# Editing a minibinder against a YdaS/YdaT antitoxin

The target is a putative YdaS/YdaT antitoxin from a Sphingomonas toxin-antitoxin system. Its site consists of a helical stretch and the flanking loops.

Target sequence: MALEDHLESPLARAVRVTVGRQSGFARLIGRSQPYVHKLLQDGKRLPGEYVLTVEAATGVSKHDLRPDLYPREGAAPTGQDRPSDLVRAQ

Starting minibinder, 87 residues: GLSEEEIEDIANEAYEIAFDAIKNGEDPKKIARAIAKIIRKKAKSKRIRRKIVRKMANIAEELKEIYKDEFDKIIKMIDELKKLINQ

The predicted pose of the binder on its target:
Amino acid sequence: MALEDHLESPLARAVRVTVGRQSGFARLIGRSQPYVHKLLQDGKRLPGEYVLTVEAATGVSKHDLRPDLYPREGAAPTGQDRPSDLVRAQ
Amino acid sequence: GLSEEEIEDIANEAYEIAFDAIKNGEDPKKIARAIAKIIRKKAKSKRIRRKIVRKMANIAEELKEIYKDEFDKIIKMIDELKKLINQ
Repeated sequence: MALEDHLESPLARAVRVTVGRQSGFARLIGRSQPYVHKLLQDGKRLPGEYVLTVEAATGVSKHDLRPDLYPREGAAPTGQDRPSDLVRAQ
Repeated sequence: GLSEEEIEDIANEAYEIAFDAIKNGEDPKKIARAIAKIIRKKAKSKRIRRKIVRKMANIAEELKEIYKDEFDKIIKMIDELKKLINQ
């Protein structure tokens, strides 16, 4: 079944809505365009250090980009037992 | 002179050409000679050529952990390229 292979990742969506696509997104996060290309090619998630910058510029939610780092409030209580991680996630 | 955007475009293109050739098993020194010709054709200033190669080296470092198998050959190519563009 190949339908799931057509779903656009949150990173791919963030790149698509950025003016200049891969080149514009690279400038947004301070990396080279080949860096962005390889993240997309290998299906990697956005490294956490860029998540807030990308959310602010693209509107793609941090909860979508990295749900493991920014769980929605009340959605993942088993992973929220450290105060510093909870504060960072907000 | 070349704009910063043109310089970046040359570095990105040269990097992708070099990376593809390394993945295809080509000799790093042979690749460096080919890339040096491209860079000299597009950038006449030695200062600009050094900037282009520096940008290529930065791309390689960004991708080191993702492409560990290719990294040593890429660095060998870039080191040879540095020598060639300073001649």

All structures and outcomes here come from computation, not from experiment. Each trial makes one edit to the running best binder and is compared with it.

## Trial 1: Phe19 to Asp

What happens when Phe19, in the binder's first helix, becomes Asp?

Result: The variant ranks higher and becomes the running best. Phe19 only grazes target Lys38, whereas Asp19 lies against it and forms a salt bridge, the likely source of the gain. Among other shifts, binder Glu16 trades its own bridge to that lysine for packing against target Pro34 and His37.

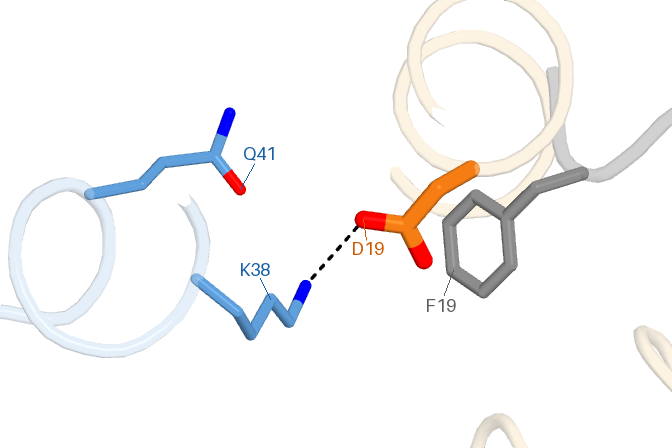
Phe19 to Asp near target Lys38 and Gln41, with the old side chain gray, the new one orange and target residues blue. These views use one predicted model apiece and draw its polar contacts as dashes; a bond that most other predictions lack is treated as absent in the text.

## Trial 2: Asp19 to Asn

How does changing Asp19 to its uncharged counterpart, Asn, fare?

Result: It is far inferior by the score. The model no longer places the binder reliably. Asn is similar in size but cannot form the salt bridge to target Lys38, which suggests that charge matters here.

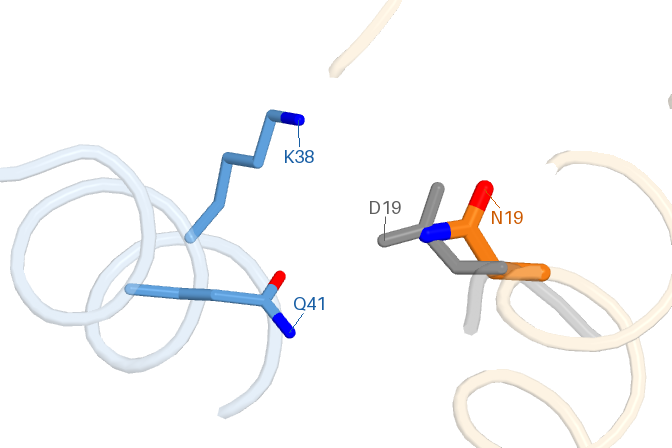
Asp19 to Asn near target Lys38 and Gln41.

## Trial 3: Tyr15 to Arg

What if Tyr15, in the first helix, becomes Arg?

Result: The edit is predicted to be strongly deleterious. Tyr15 rests against target Pro34, while the variant has no dependable placement. An aromatic ring probably suits proline better than a flexible, charged chain does.

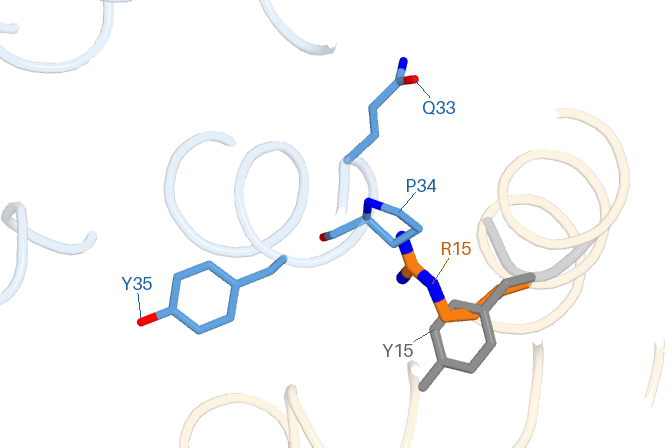
Tyr15 to Arg, overlaid on the earlier pose, near target Gln33, Pro34 and Tyr35.

## Trial 4: Ile66 to Arg

What follows from changing Ile66, in the third helix, to Arg?

Result: The design ranks far lower. Ile66 packs against target Tyr35 and Leu39; with Arg, the docking is uncertain. Positive charge may be unwelcome on a hydrophobic patch near target Lys38 and Lys44.

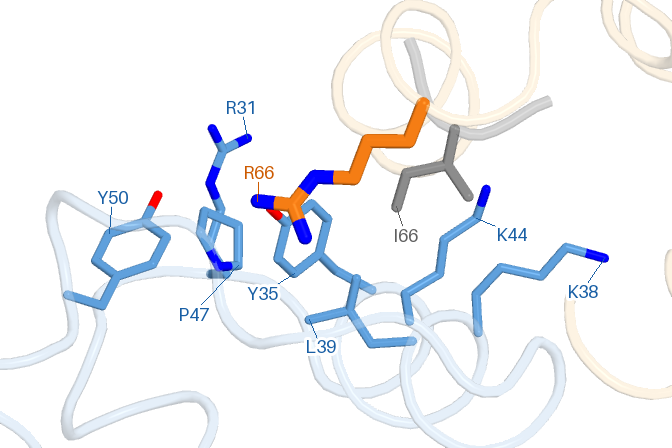
Ile66 to Arg, overlaid on the earlier pose, near target Tyr35, Lys38, Leu39 and Lys44.

## Trial 5: Glu16 to Trp

How does Trp compare with Glu16 in the first helix?

Result: By the model, the variant is much less likely to bind. Glu16 lies against target Pro34 and His37, but Trp yields no trustworthy arrangement, perhaps because its double ring is too bulky.

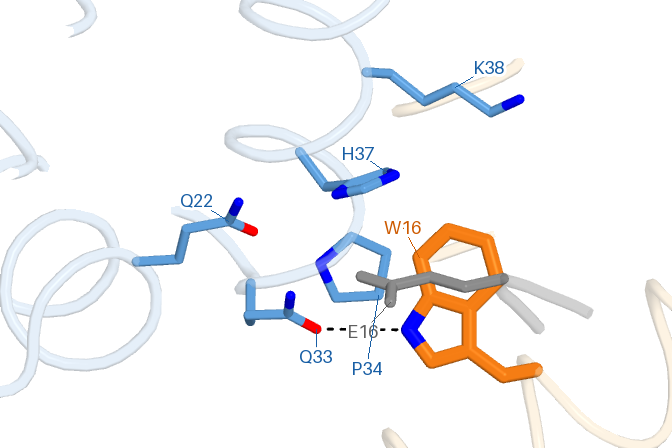
Glu16 to Trp near target Gln33, Pro34 and His37.

## Trial 6: Lys23 to Tyr

What does changing Lys23, further along that helix, to Tyr do?

Result: The score places it far lower. Lys23 forms a salt bridge with target Asp42, whereas Tyr finds no lasting partner. Losing the charge pair probably explains the drop.

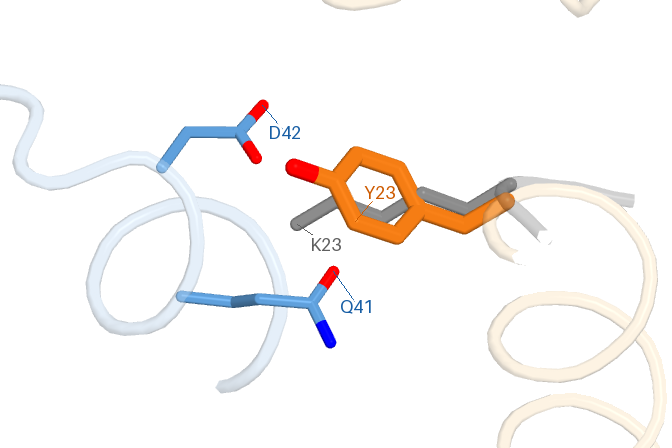
Lys23 to Tyr near target Gln41 and Asp42.

## Trial 7: Glu16 to Tyr

What if Glu16 becomes Tyr?

Result: This variant is inferior by the score. Tyr keeps the packing against target Pro34 and His37 and adds a hydrogen bond to Gln33. However, binder Lys23 loses its bridge to target Asp42, which may outweigh that addition.

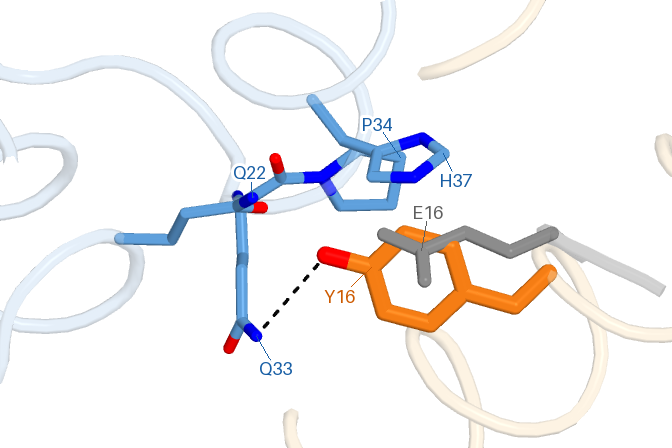
Glu16 to Tyr near target Gln33, Pro34 and His37.

## Trial 8: Asn12 to Val

How does changing Asn12, in the first helix, to Val turn out?

Result: It ranks far lower. Asn12 touches target Pro34, and with Val the model cannot settle on a binding mode. The contacts do not explain so large an effect.

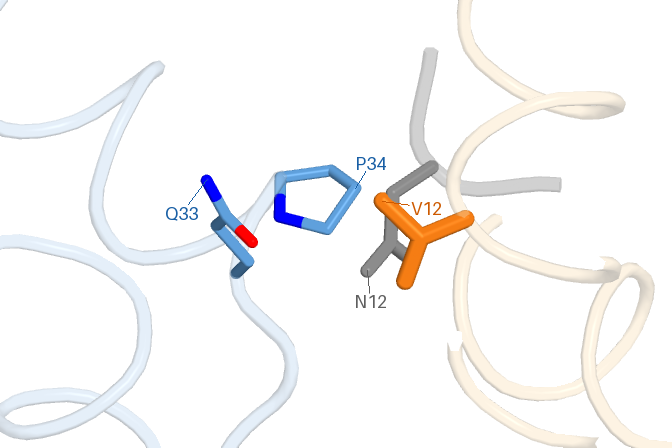
Asn12 to Val near target Gln33 and Pro34.

## Trial 9: Glu16 to Ile

What happens when Glu16 becomes Ile?

Result: The edit is predicted to be beneficial and is carried forward. Ile retains the contacts with target Pro34 and His37 and also reaches Gln33, suggesting that a compact hydrophobic group fits these rings. Target Lys38 also gains packing from binder Ile66 and a salt bridge from binder Glu70.

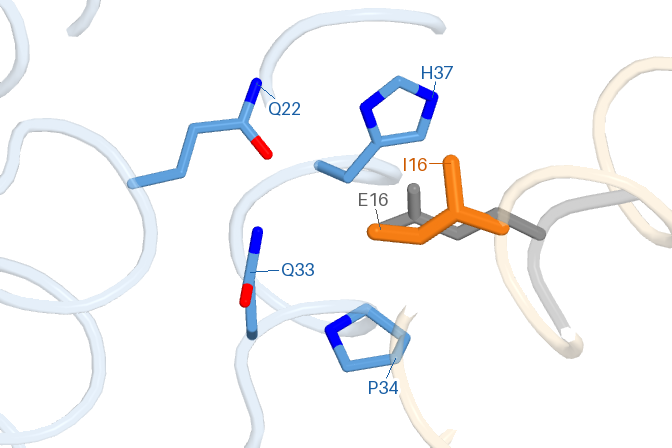
Glu16 to Ile near target Gln33, Pro34 and His37.

## Trial 10: Glu62 to His

How does His compare with Glu62 in the third helix?

Result: It is far inferior by the score. Glu62 forms a salt bridge with target Arg31, hydrogen-bonds to the side chain and backbone of Ser32, and touches Tyr35. His offers only a backbone hydrogen bond to Arg31, so the carboxylate appears to anchor this loop.

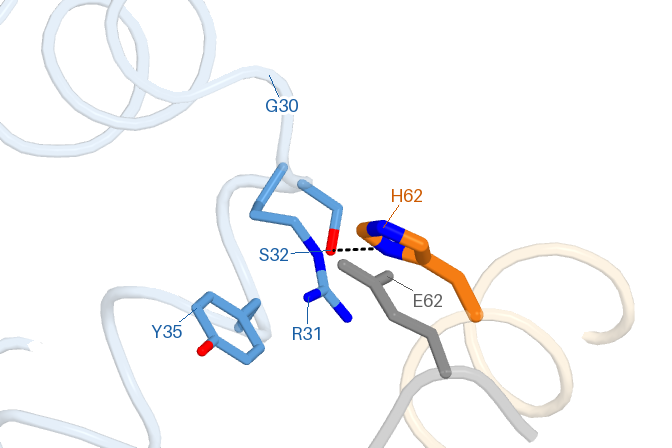
Glu62 to His near target Arg31, Ser32 and Tyr35.

## Trial 11: Ile66 to Thr

What does changing Ile66 to Thr do?

Result: The edit is predicted to be roughly neutral and is not kept. Ile contacts target Tyr35, Lys38 and Lys44, while the smaller Thr merely brushes Lys44. New hydrogen bonds, from binder Lys23 to target Gln41 and binder Tyr67 to target Asp42, may compensate.

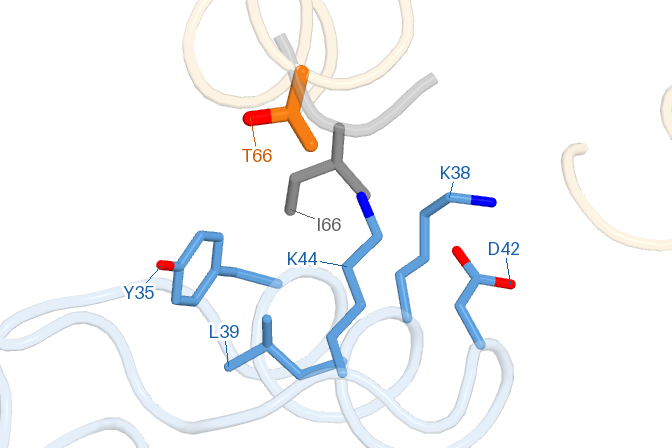
Ile66 to Thr near target Tyr35, Lys38 and Lys44.

## Trial 12: Leu63 to Asp

What if Leu63, in the third helix, becomes Asp?

Result: Binding is much less likely, by the model. Leu63 nestles among target Pro34, Tyr35 and Lys38, and Asp gives no convincing complex. Burying a short, charged group here is probably costly.

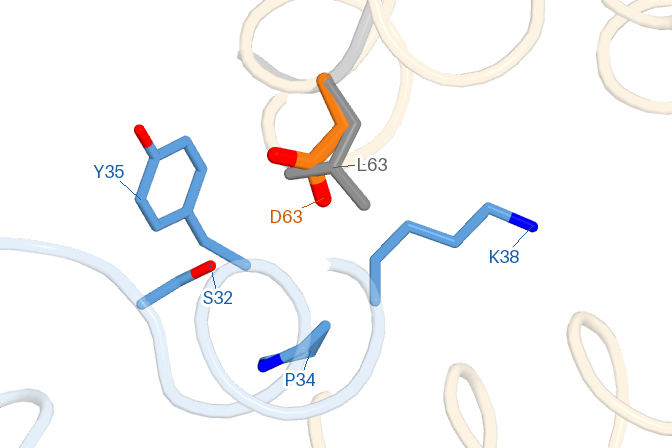
Leu63 to Asp, overlaid on the earlier pose, near target Pro34, Tyr35 and Lys38.

## Trial 13: Leu63 to Gln

How does Leu63 to Gln fare?

Result: It ranks about level, and the running best stands. Gln exchanges leucine's packing for a hydrogen bond to the backbone of target Pro34, which may offset the loss.

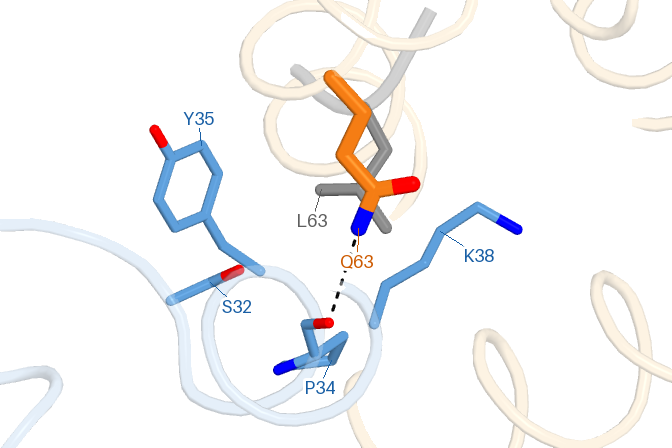
Leu63 to Gln near target Pro34, Tyr35 and Lys38.

## Trial 14: Leu63 to Lys

What follows when Leu63 becomes Lys?

Result: The prediction is strongly deleterious. Leucine's fit against target Pro34, Tyr35 and Lys38 gives way to an uncertain placement. Taken with Asp and Gln, this suggests that the position tolerates polarity but neither charge.

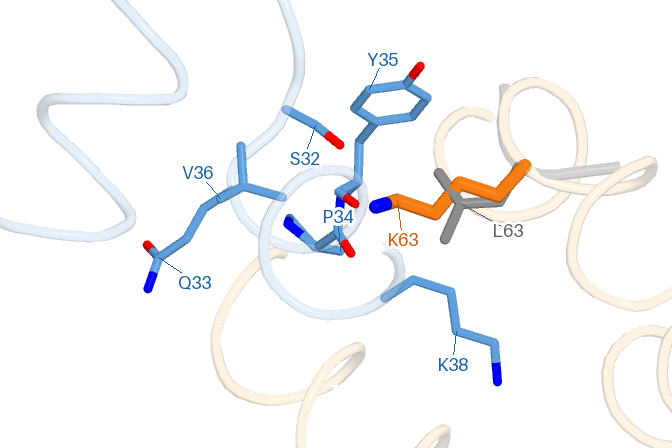
Leu63 to Lys, overlaid on the earlier pose, near target Pro34, Tyr35 and Lys38.

## Trial 15: Ile66 to Leu

How does Leu compare with its isomer at Ile66?

Result: The variant is superior by the score and becomes the running best. Leu keeps the contacts with target Tyr35, Lys38 and Lys44 and adds Leu39. Its shape probably fills the patch better, although some contacts elsewhere disappear, including binder Glu70's salt bridge.

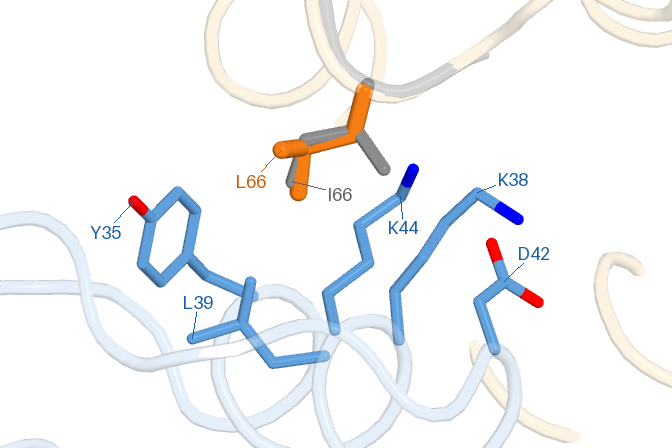
Ile66 to Leu near target Tyr35, Lys38, Leu39 and Lys44.

## Trial 16: Asn12 to Val

What does Asn12 to Val do now that the binder carries Ile16 and Leu66?

Result: It ranks lower, though less severely than before. Val touches target Gln33 as well as Pro34, so lost contact is not the explanation. The position may prefer a polar group.

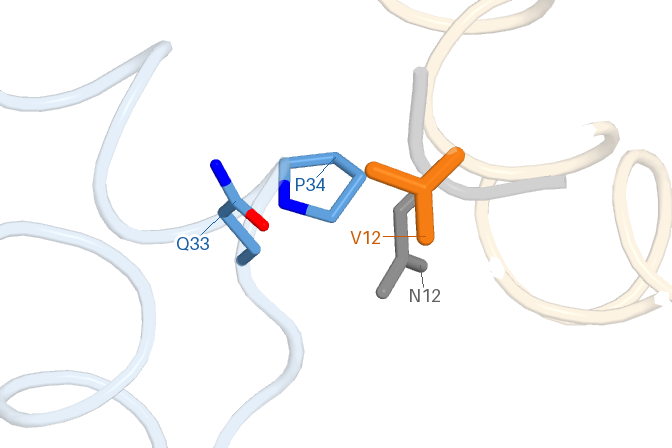
Asn12 to Val near target Gln33 and Pro34.

## Trial 17: Asn12 to Asp

What if Asn12 becomes Asp?

Result: The score is essentially unchanged, and Asn stays. Like Val, Asp adds target Gln33 to the Pro34 contact. Its resemblance to Asn in shape and polarity may be why it is tolerated.

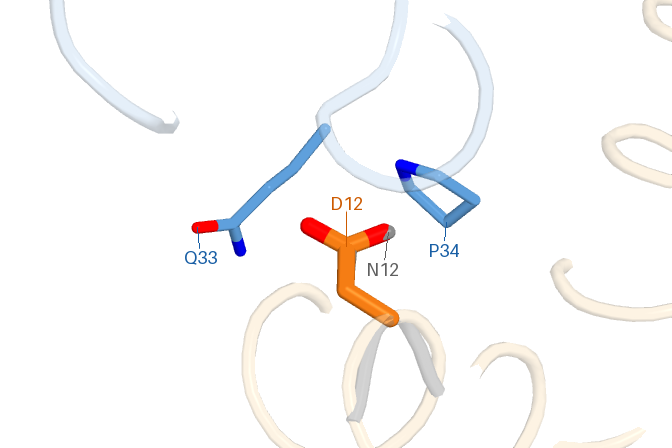
Asn12 to Asp near target Gln33 and Pro34.

## The overall best: Phe19 to Asp, Glu16 to Ile and Ile66 to Leu

With these three edits, the design ranks far higher than the start, and its interface is predicted with confidence.

Final sequence: GLSEEEIEDIANEAYIIADDAIKNGEDPKKIARAIAKIIRKKAKSKRIRRKIVRKMANIAEELKELYKDEFDKIIKMIDELKKLINQ

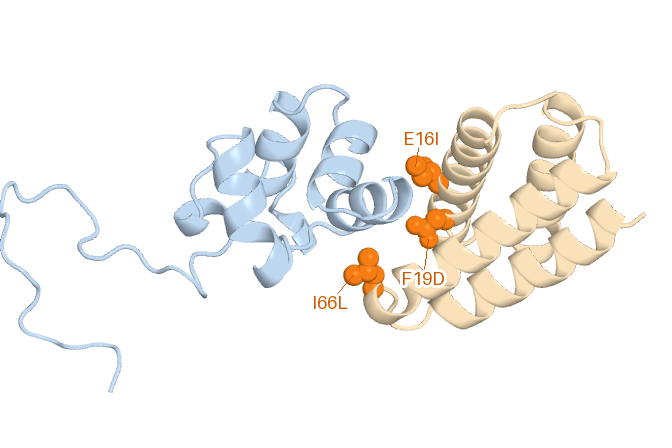
The final complex, with the target pale blue, the binder pale orange and side chains that differ from the start as orange spheres.

## What this target wants from a binder

The predictions favor hydrophobic packing bordered by matched charges. Binder Tyr15, Ile16, Ile59 and Leu63 gather around target Pro34, while binder Leu66 covers target Tyr35, Lys38, Leu39 and Lys44. Three salt bridges appear important: binder Asp19 to target Lys38, binder Lys23 to target Asp42, and binder Glu62 to target Arg31, with that glutamate also holding target Ser32.

On the binder, the model prefers a small polar residue at position 12, Tyr over Arg at 15, a compact hydrophobic residue at 16, uncharged Leu or Gln at 63, and Leu at 66. It disfavors Val at 12, large aromatics at 16, either charge at 63, Arg at 66, and removing the charges at 19, 23 or 62.